Q: A lone cysteine sits in a loop at this site, near strands rich in valine and leucine. The protein is a cupin domain-containing protein from Mycobacteriaceae, possibly just one domain of it.

Target: MADSDRAKSVVQEPIQPALQVVKAGSGRVLPMVAGQGSALAIVWPGMGAQHRTLHRFDLGPWAKTVAQQHAGEAVYVVLEGEPTITDLGDGAVQRLTVGAMVHLDPGTRYSFRAGEAGAVILGGPCPPDPSLYLTD

Starting minibinder, 65 residues: MEEEKDRRIRIFEAIITDDIIIVFFPFSFDGDPYSFSFVYDKKEDEIYYPDGKDFEPLDPVFAKK

This is the structural model for those sequences.
Amino acid sequence: MADSDRAKSVVQEPIQPALQVVKAGSGRVLPMVAGQGSALAIVWPGMGAQHRTLHRFDLGPWAKTVAQQHAGEAVYVVLEGEPTITDLGDGAVQRLTVGAMVHLDPGTRYSFRAGEAGAVILGGPCPPDPSLYLTD
Amino acid sequence: MEEEKDRRIRIFEAIITDDIIIVFFPFSFDGDPYSFSFVYDKKEDEIYYPDGKDFEPLDPVFAKK
Repeated sequence: MADSDRAKSVVQEPIQPALQVVKAGSGRVLPMVAGQGSALAIVWPGMGAQHRTLHRFDLGPWAKTVAQQHAGEAVYVVLEGEPTITDLGDGAVQRLTVGAMVHLDPGTRYSFRAGEAGAVILGGPCPPDPSLYLTD
Repeated sequence: MEEEKDRRIRIFEAIITDDIIIVFFPFSFDGDPYSFSFVYDKKEDEIYYPDGKDFEPLDPVFAKK
């Protein structure tokens, strides 16, 4: 019920939260969507991240991410929609719902595809895949 | 034939409340336990993640389980 936007002025403990905050709609645009939609690099090496990336995919109906394959692991969560993820190595397809958390083993080749309602997916490789940030 | 134990893409559930989604995933790197975590605030469209660190050592309490 009670809410305070004066947390700094009323904090009894001397420590600030050891967390960073970013807007999930900001960041560097990545050319990673086929179809309608966009991809944003929100947390990535260009802003100092060494071991984590967080990308936001806003996929329109039936839009897909480009194929991805990373030397390390990746973790994602579905924020909206019912996309599928395809293991491009063996063709297996798994359907996802809001709140599904997806873990990919190192070296897995994969792609997401939105359904009719589109999708919003947040996550990325950990550690970073620098090839995602190269420009022509 | 099912190869679930060796699935390269595994599905779990994040912790979801009305206002936030909590992602926490423990993993092992170079023999040490680590975690990947962040919190998505749906209302503010903001992401909270550990200050200055991409991974945190897994809390010893969790490591004992």

Where do the answers come from?

A: Every structure and every effect on binding is computed, not measured. Each mutant changes the binder and is compared with the best design so far.

Q: Arg8 forms salt bridges with the target's Asp87 and Asp90, and Phe12 lies against its Met101 and His103. Does R8E/F12Y strengthen or weaken the complex?

A: Neither, by prediction. Glu8 loses the bridges but keeps a backbone hydrogen bond to the target's Asp105, and Tyr12 preserves the ring contacts. The bridges seem dispensable.

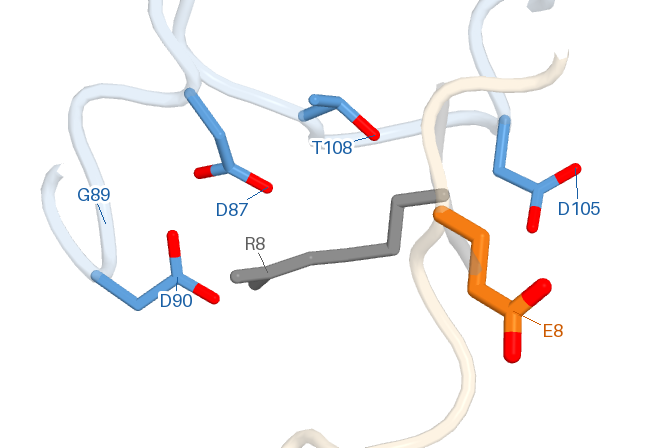
R8E near the target's Asp87, Asp90 and Asp105, with old side chains gray, new ones orange and target residues blue. Dashes in these pictures mark polar contacts in a single prediction; only those that persist from model to model count as bonds in the text.

Q: Glu13 grazes the target's Gly99 to Met101, while Ile47 nestles among its Ala24, Ile42 and Leu122. Should I expect E13D/I47N to leave binding intact or change it?

A: Expect it to be far worse. No reliable pose emerges, so the cause is uncertain, but a polar asparagine plausibly suits that greasy patch poorly.

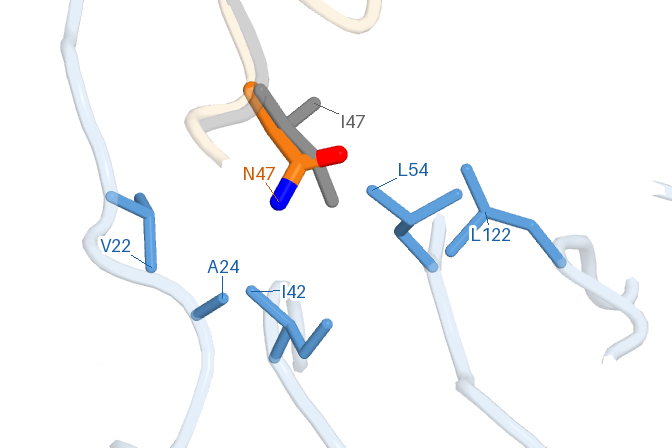
I47N beside the target's Ala24, Ile42 and Leu122.

Q: What's the verdict on R7Y/F27Y? Arg7 skims the target's Asp105, and Phe27 rests against its Glu73.

A: Neutral, with predicted binding about unchanged. Each tyrosine repeats the old contact, apparently adding little.

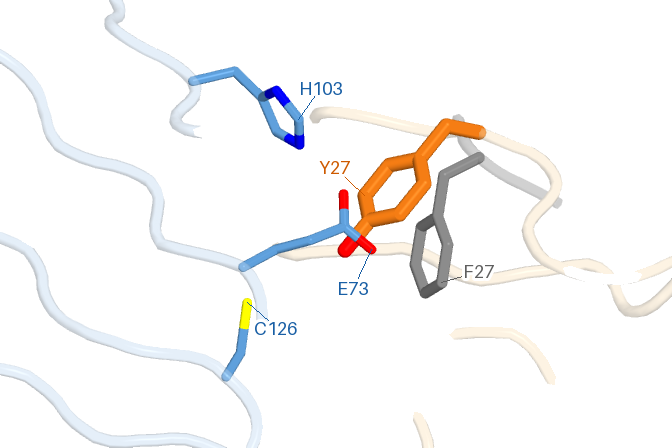
F27Y near the target's Glu73, His103 and Cys126, with the old binder overlaid on the new pose.

Q: Phe25 covers the target's Val75, Met101 and His103, and Phe55 meets its Cys126. Does F25N/F55Q tighten or loosen the complex?

A: Neither, in the model. Asn25 retains Val75 and hydrogen-bonds to the target's Glu73, perhaps offsetting the lost ring. Gln55 only brushes the target's Ala18.

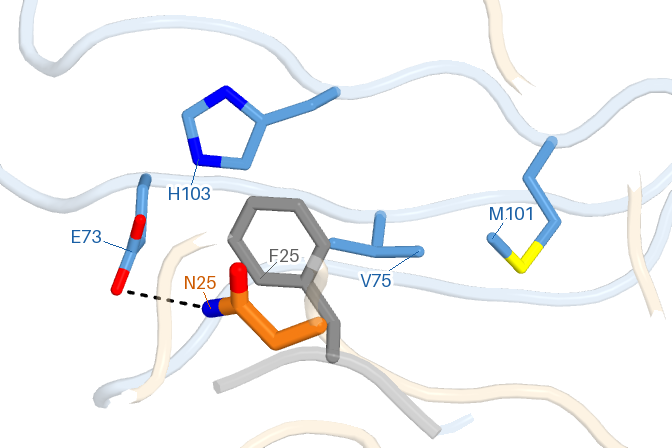
F25N among the target's Glu73, Val75, Met101 and His103.

Q: Ser37 grazes the target's Arg52, and Asp54 hydrogen-bonds to its backbone at His51 and Arg52. Should I expect S37A/D54I to alter binding?

A: Expect it to stay about intact. Neither new residue holds a lasting contact, so those hydrogen bonds probably contribute little.

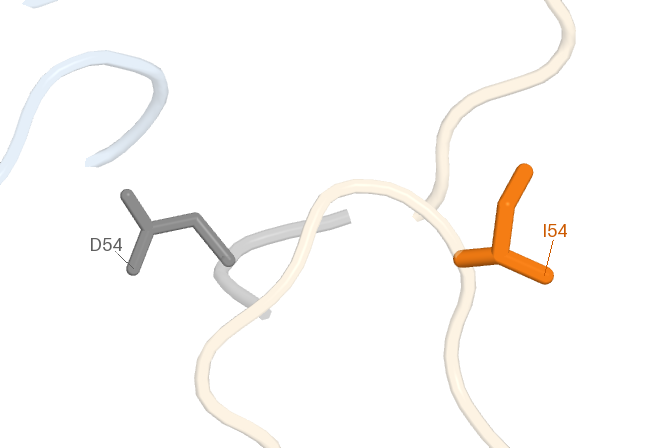
D54I, with the old binder overlaid on the new pose and no target residue close enough to draw.

Q: What's the call on F24L/E46S? Phe24 brushes the target's Met101, while Glu46 lies along its Val21 and forms a salt bridge with Lys23.

A: Neutral, as modelled. Leu24 still brushes Met101, and Ser46 gives up the bridge, suggesting that this charge pair is optional.

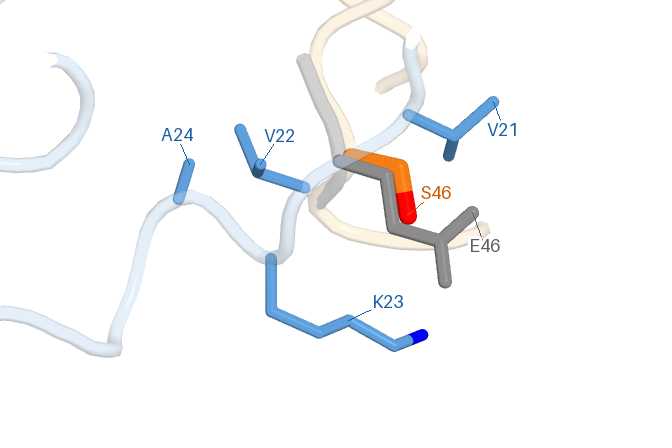
E46S beside the target's Val21 and Lys23.

Q: Phe12 pairs its backbone with the target's Met101 and contacts His103, while Glu13 sits loosely alongside. Does F12Y/E13P strengthen or weaken binding?

A: Neither, according to the prediction. Tyr12 loses His103 but keeps the pairing, and Pro13 skims the target's Gly99. This strand's end appears tolerant.

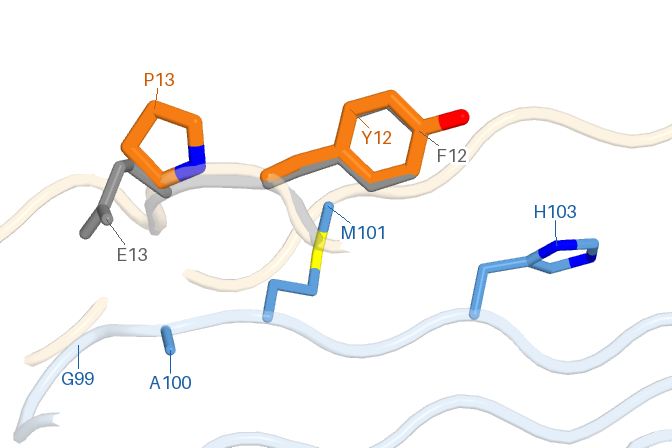
F12Y/E13P along the target's Gly99, Ala100, Met101 and His103.

Q: Ile21 lightly contacts the target's Val77 and Leu79, and Glu44 its Lys23. Should I expect I21P/E44Y to preserve binding or change it?

A: Expect a change for the worse, with no trustworthy pose to explain it. Proline lacks a backbone NH and may disrupt the binder's second strand.

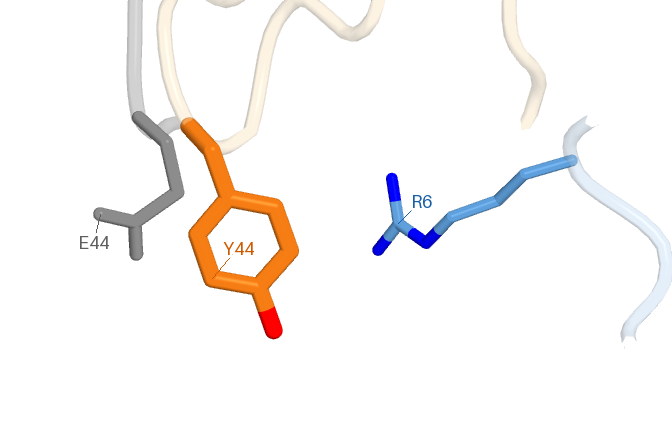
E44Y with the target's Arg6.

Q: What's the verdict on I9K/I47V? Ile9 fits among the target's Ile85, Asp87, Leu104 and Thr108, and Ile47 among its Ala24, Ile42 and Leu122.

A: Unfavorable, with weaker predicted binding. Lys9 retains only Ile85, while Val47 keeps its backbone pairing with the target's Val22 and shifts to Leu54. A charge in a largely hydrophobic pocket may be costly, though neither mutation is isolated.

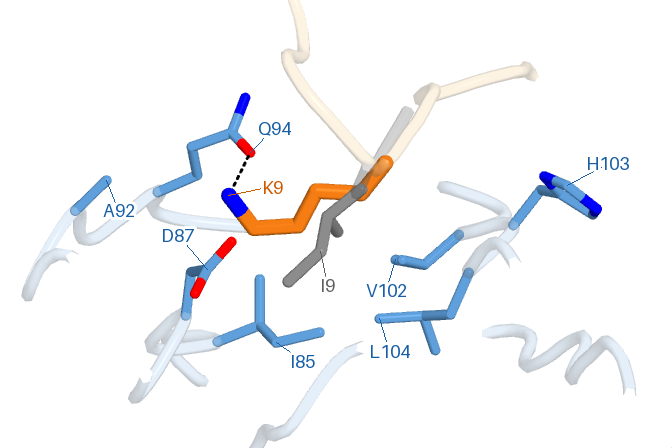
I9K near the target's Ile85, Asp87 and Leu104.

Q: Phe27 meets the target's Glu73, and Ile47 occupies the patch around its Ile42. Does F27I/I47V strengthen or weaken the complex?

A: It is predicted to strengthen it, and becomes the best design so far. Ile27 adds the target's Cys126, Val47 again contacts its Leu54, and the binder's Phe29 gains the target's Pro127. Smaller branched side chains may let the surfaces settle together. Since Val47 appears in both mutants, Lys9 looks the likelier culprit in the previous one.

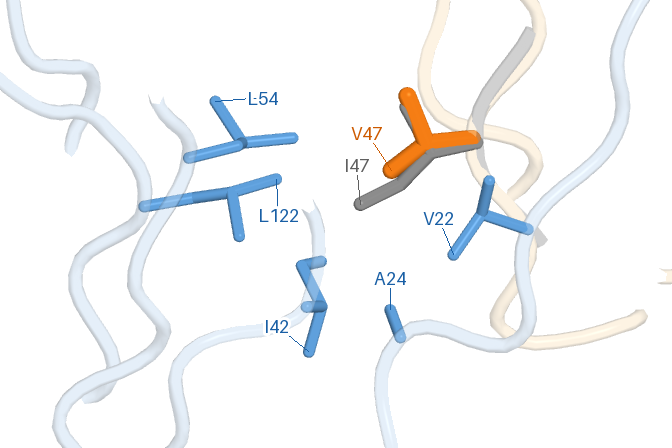
I47V among the target's Val22, Ile42, Leu54 and Leu122.

Q: Tyr49 touches the target's Gln20, Val43 and Arg52. Asp54 now forms a salt bridge with that arginine and a backbone bond with the target's Gln50. Should I expect Y49F/D54M to leave binding intact or change it?

A: Expect a large improvement, so both mutations join the best design so far. Phe49 trades Gln20 for the target's Leu54, Met54 spreads across its Gln20, Val21, Val22 and Val43, and the binder's Phe55 takes over the Gln50 bond. The loop seems to rearrange and bury more nonpolar surface. Flexible methionine may reach where Ile54 did not, but the credit belongs to the pair.

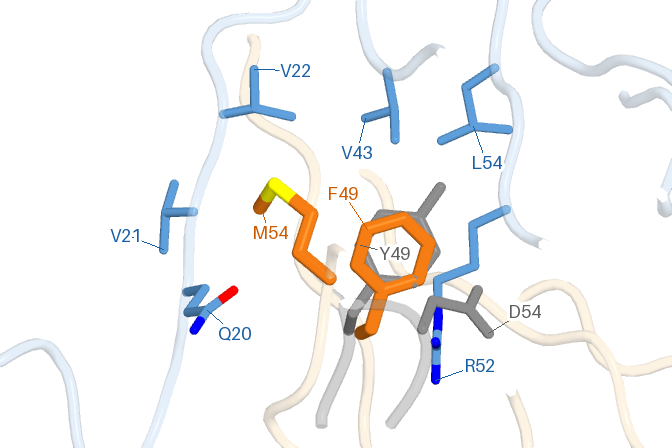
Y49F/D54M near the target's Val22, Val43, Arg52 and Leu54, with the old binder overlaid on the new pose.

Q: Neither Glu4 nor Pro50 has a persistent target contact. How does E4S/P50Y come out?

A: Unfavorably, with much weaker modelled binding. Ser4 stays clear and Tyr50 reaches the target's Ala18 and Leu19, but the binder's Phe49 loses the target's Leu54, and Phe29 loses Cys126. Proline's rigidity may be what shapes this loop.

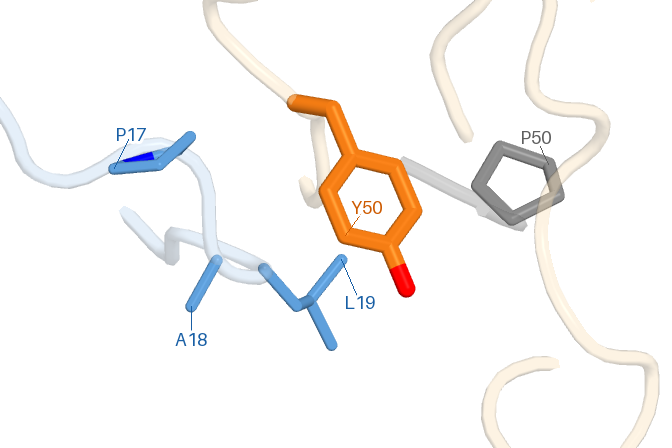
P50Y beside the target's Pro17, Ala18 and Leu19, with the old binder overlaid on the new pose.

Q: Arg7 brushes the target's Gln94 and Asp105, while Tyr40 sits against its Ala24, Leu79 and Leu122. Does R7Y/Y40W help or hurt the complex?

A: It weakens it, by prediction. Trp40 keeps both leucines but loses Ala24. R7Y appeared in a neutral mutant earlier, so the bulkier tryptophan is the likelier cause.

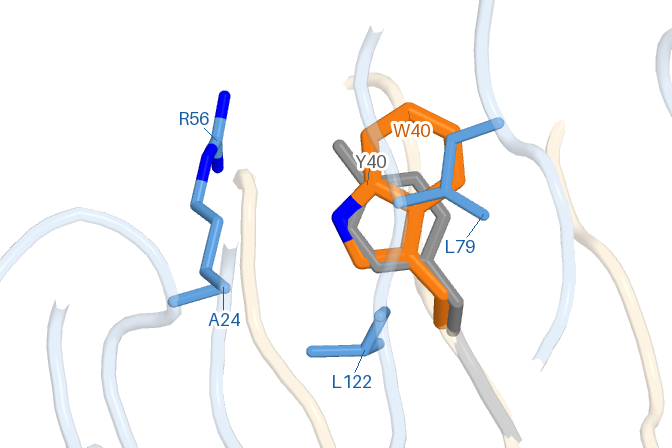
Y40W among the target's Ala24, Leu79 and Leu122.

Q: Phe29 contacts the target's His51, Cys126 and Pro127, and Asp45 forms a salt bridge with its Arg56. Should I expect F29H/D45S to affect binding?

A: Yes, expect it to be much weaker. His29 merely skims Pro127, and Ser45 keeps only a backbone bond with the target's Ala24. Losing the nonpolar cover, the charge pair or both could explain it.

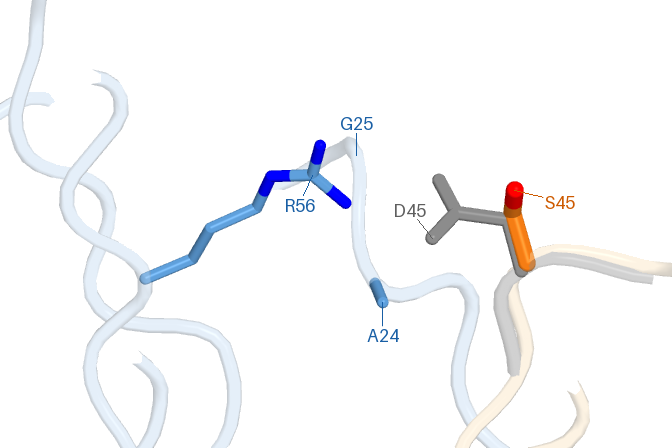
D45S beside the target's Ala24, Gly25 and Arg56.

Q: What's the verdict on F55E/P57E? Phe55 now lies over the target's Met47, Gly48 and Ala49, and Pro57 against its Gln50.

A: Strongly unfavorable for predicted binding. Neither glutamate holds on to the target, probably because carboxylates prefer water to this uncharged surface. Position 55 tolerated glutamine earlier, but that was before the loop rearranged.

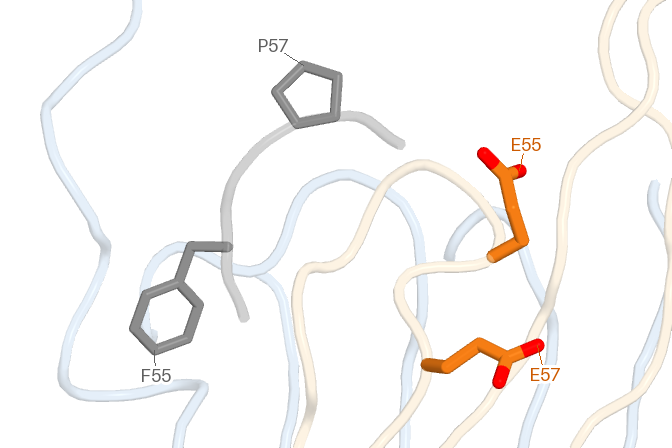
F55E/P57E, with the old binder overlaid on the new pose and no target residue close enough to draw.

Q: Glu3 makes no regular target contact, and Glu56 hydrogen-bonds through backbone to the target's Arg52. Does E3L/E56S strengthen or weaken the complex?

A: The model has it weakening sharply. Leu3 stays clear, Ser56 only grazes the target's His51, and the binder's Ile27 and Phe29 both lose the target's Cys126. The loop may shift, though the contacts don't show why.

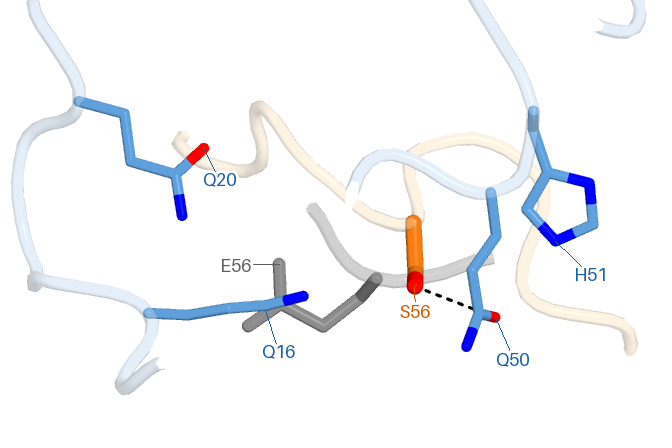
E56S near the target's Gln20, Gln50 and His51.

Q: Which design is best overall?

A: The one carrying F27I/I47V/Y49F/D54M, predicted to bind far better than the start, with a confidently modelled interface.

Final sequence: MEEEKDRRIRIFEAIITDDIIIVFFPISFDGDPYSFSFVYDKKEDEVYFPDGKMFEPLDPVFAKK

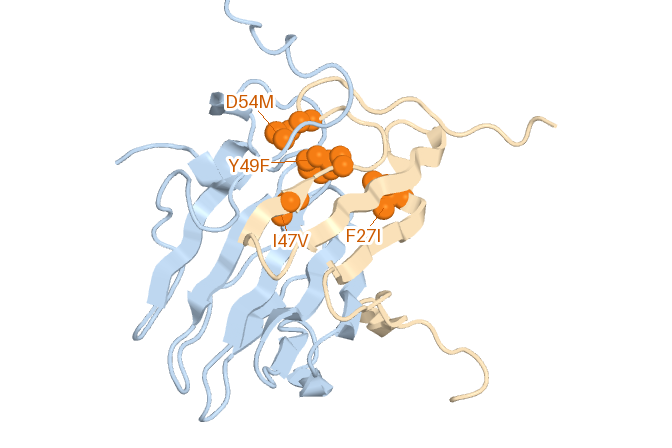
The final complex, with the target pale blue, the binder pale orange and side chains that differ from the start as orange spheres.

Q: What does this target want from a binder?

A: The predictions favor backbone pairing at two edges, binder positions 8 to 14 along the target's Gly99 to Asp105 and positions 45 to 47 along its Val22 to Ala24, with hydrophobic packing between. That means isoleucine at 9, aromatics at 36 and 38, tyrosine at 40 and valine at 47, plus Ile27 and Phe29 against the target's Cys126. In the binder's loop, they favor Phe49, Met54 and Phe55, and keeping Pro50, Glu56 and Pro57. The salt bridges from binder positions 8 and 46 look optional, while the one from 45 may matter.

With mutations always paired, blame is tentative, but the predictions argue against lysine at 9, proline at 21, histidine at 29, tryptophan at 40, asparagine at 47 and glutamates at 55 and 57.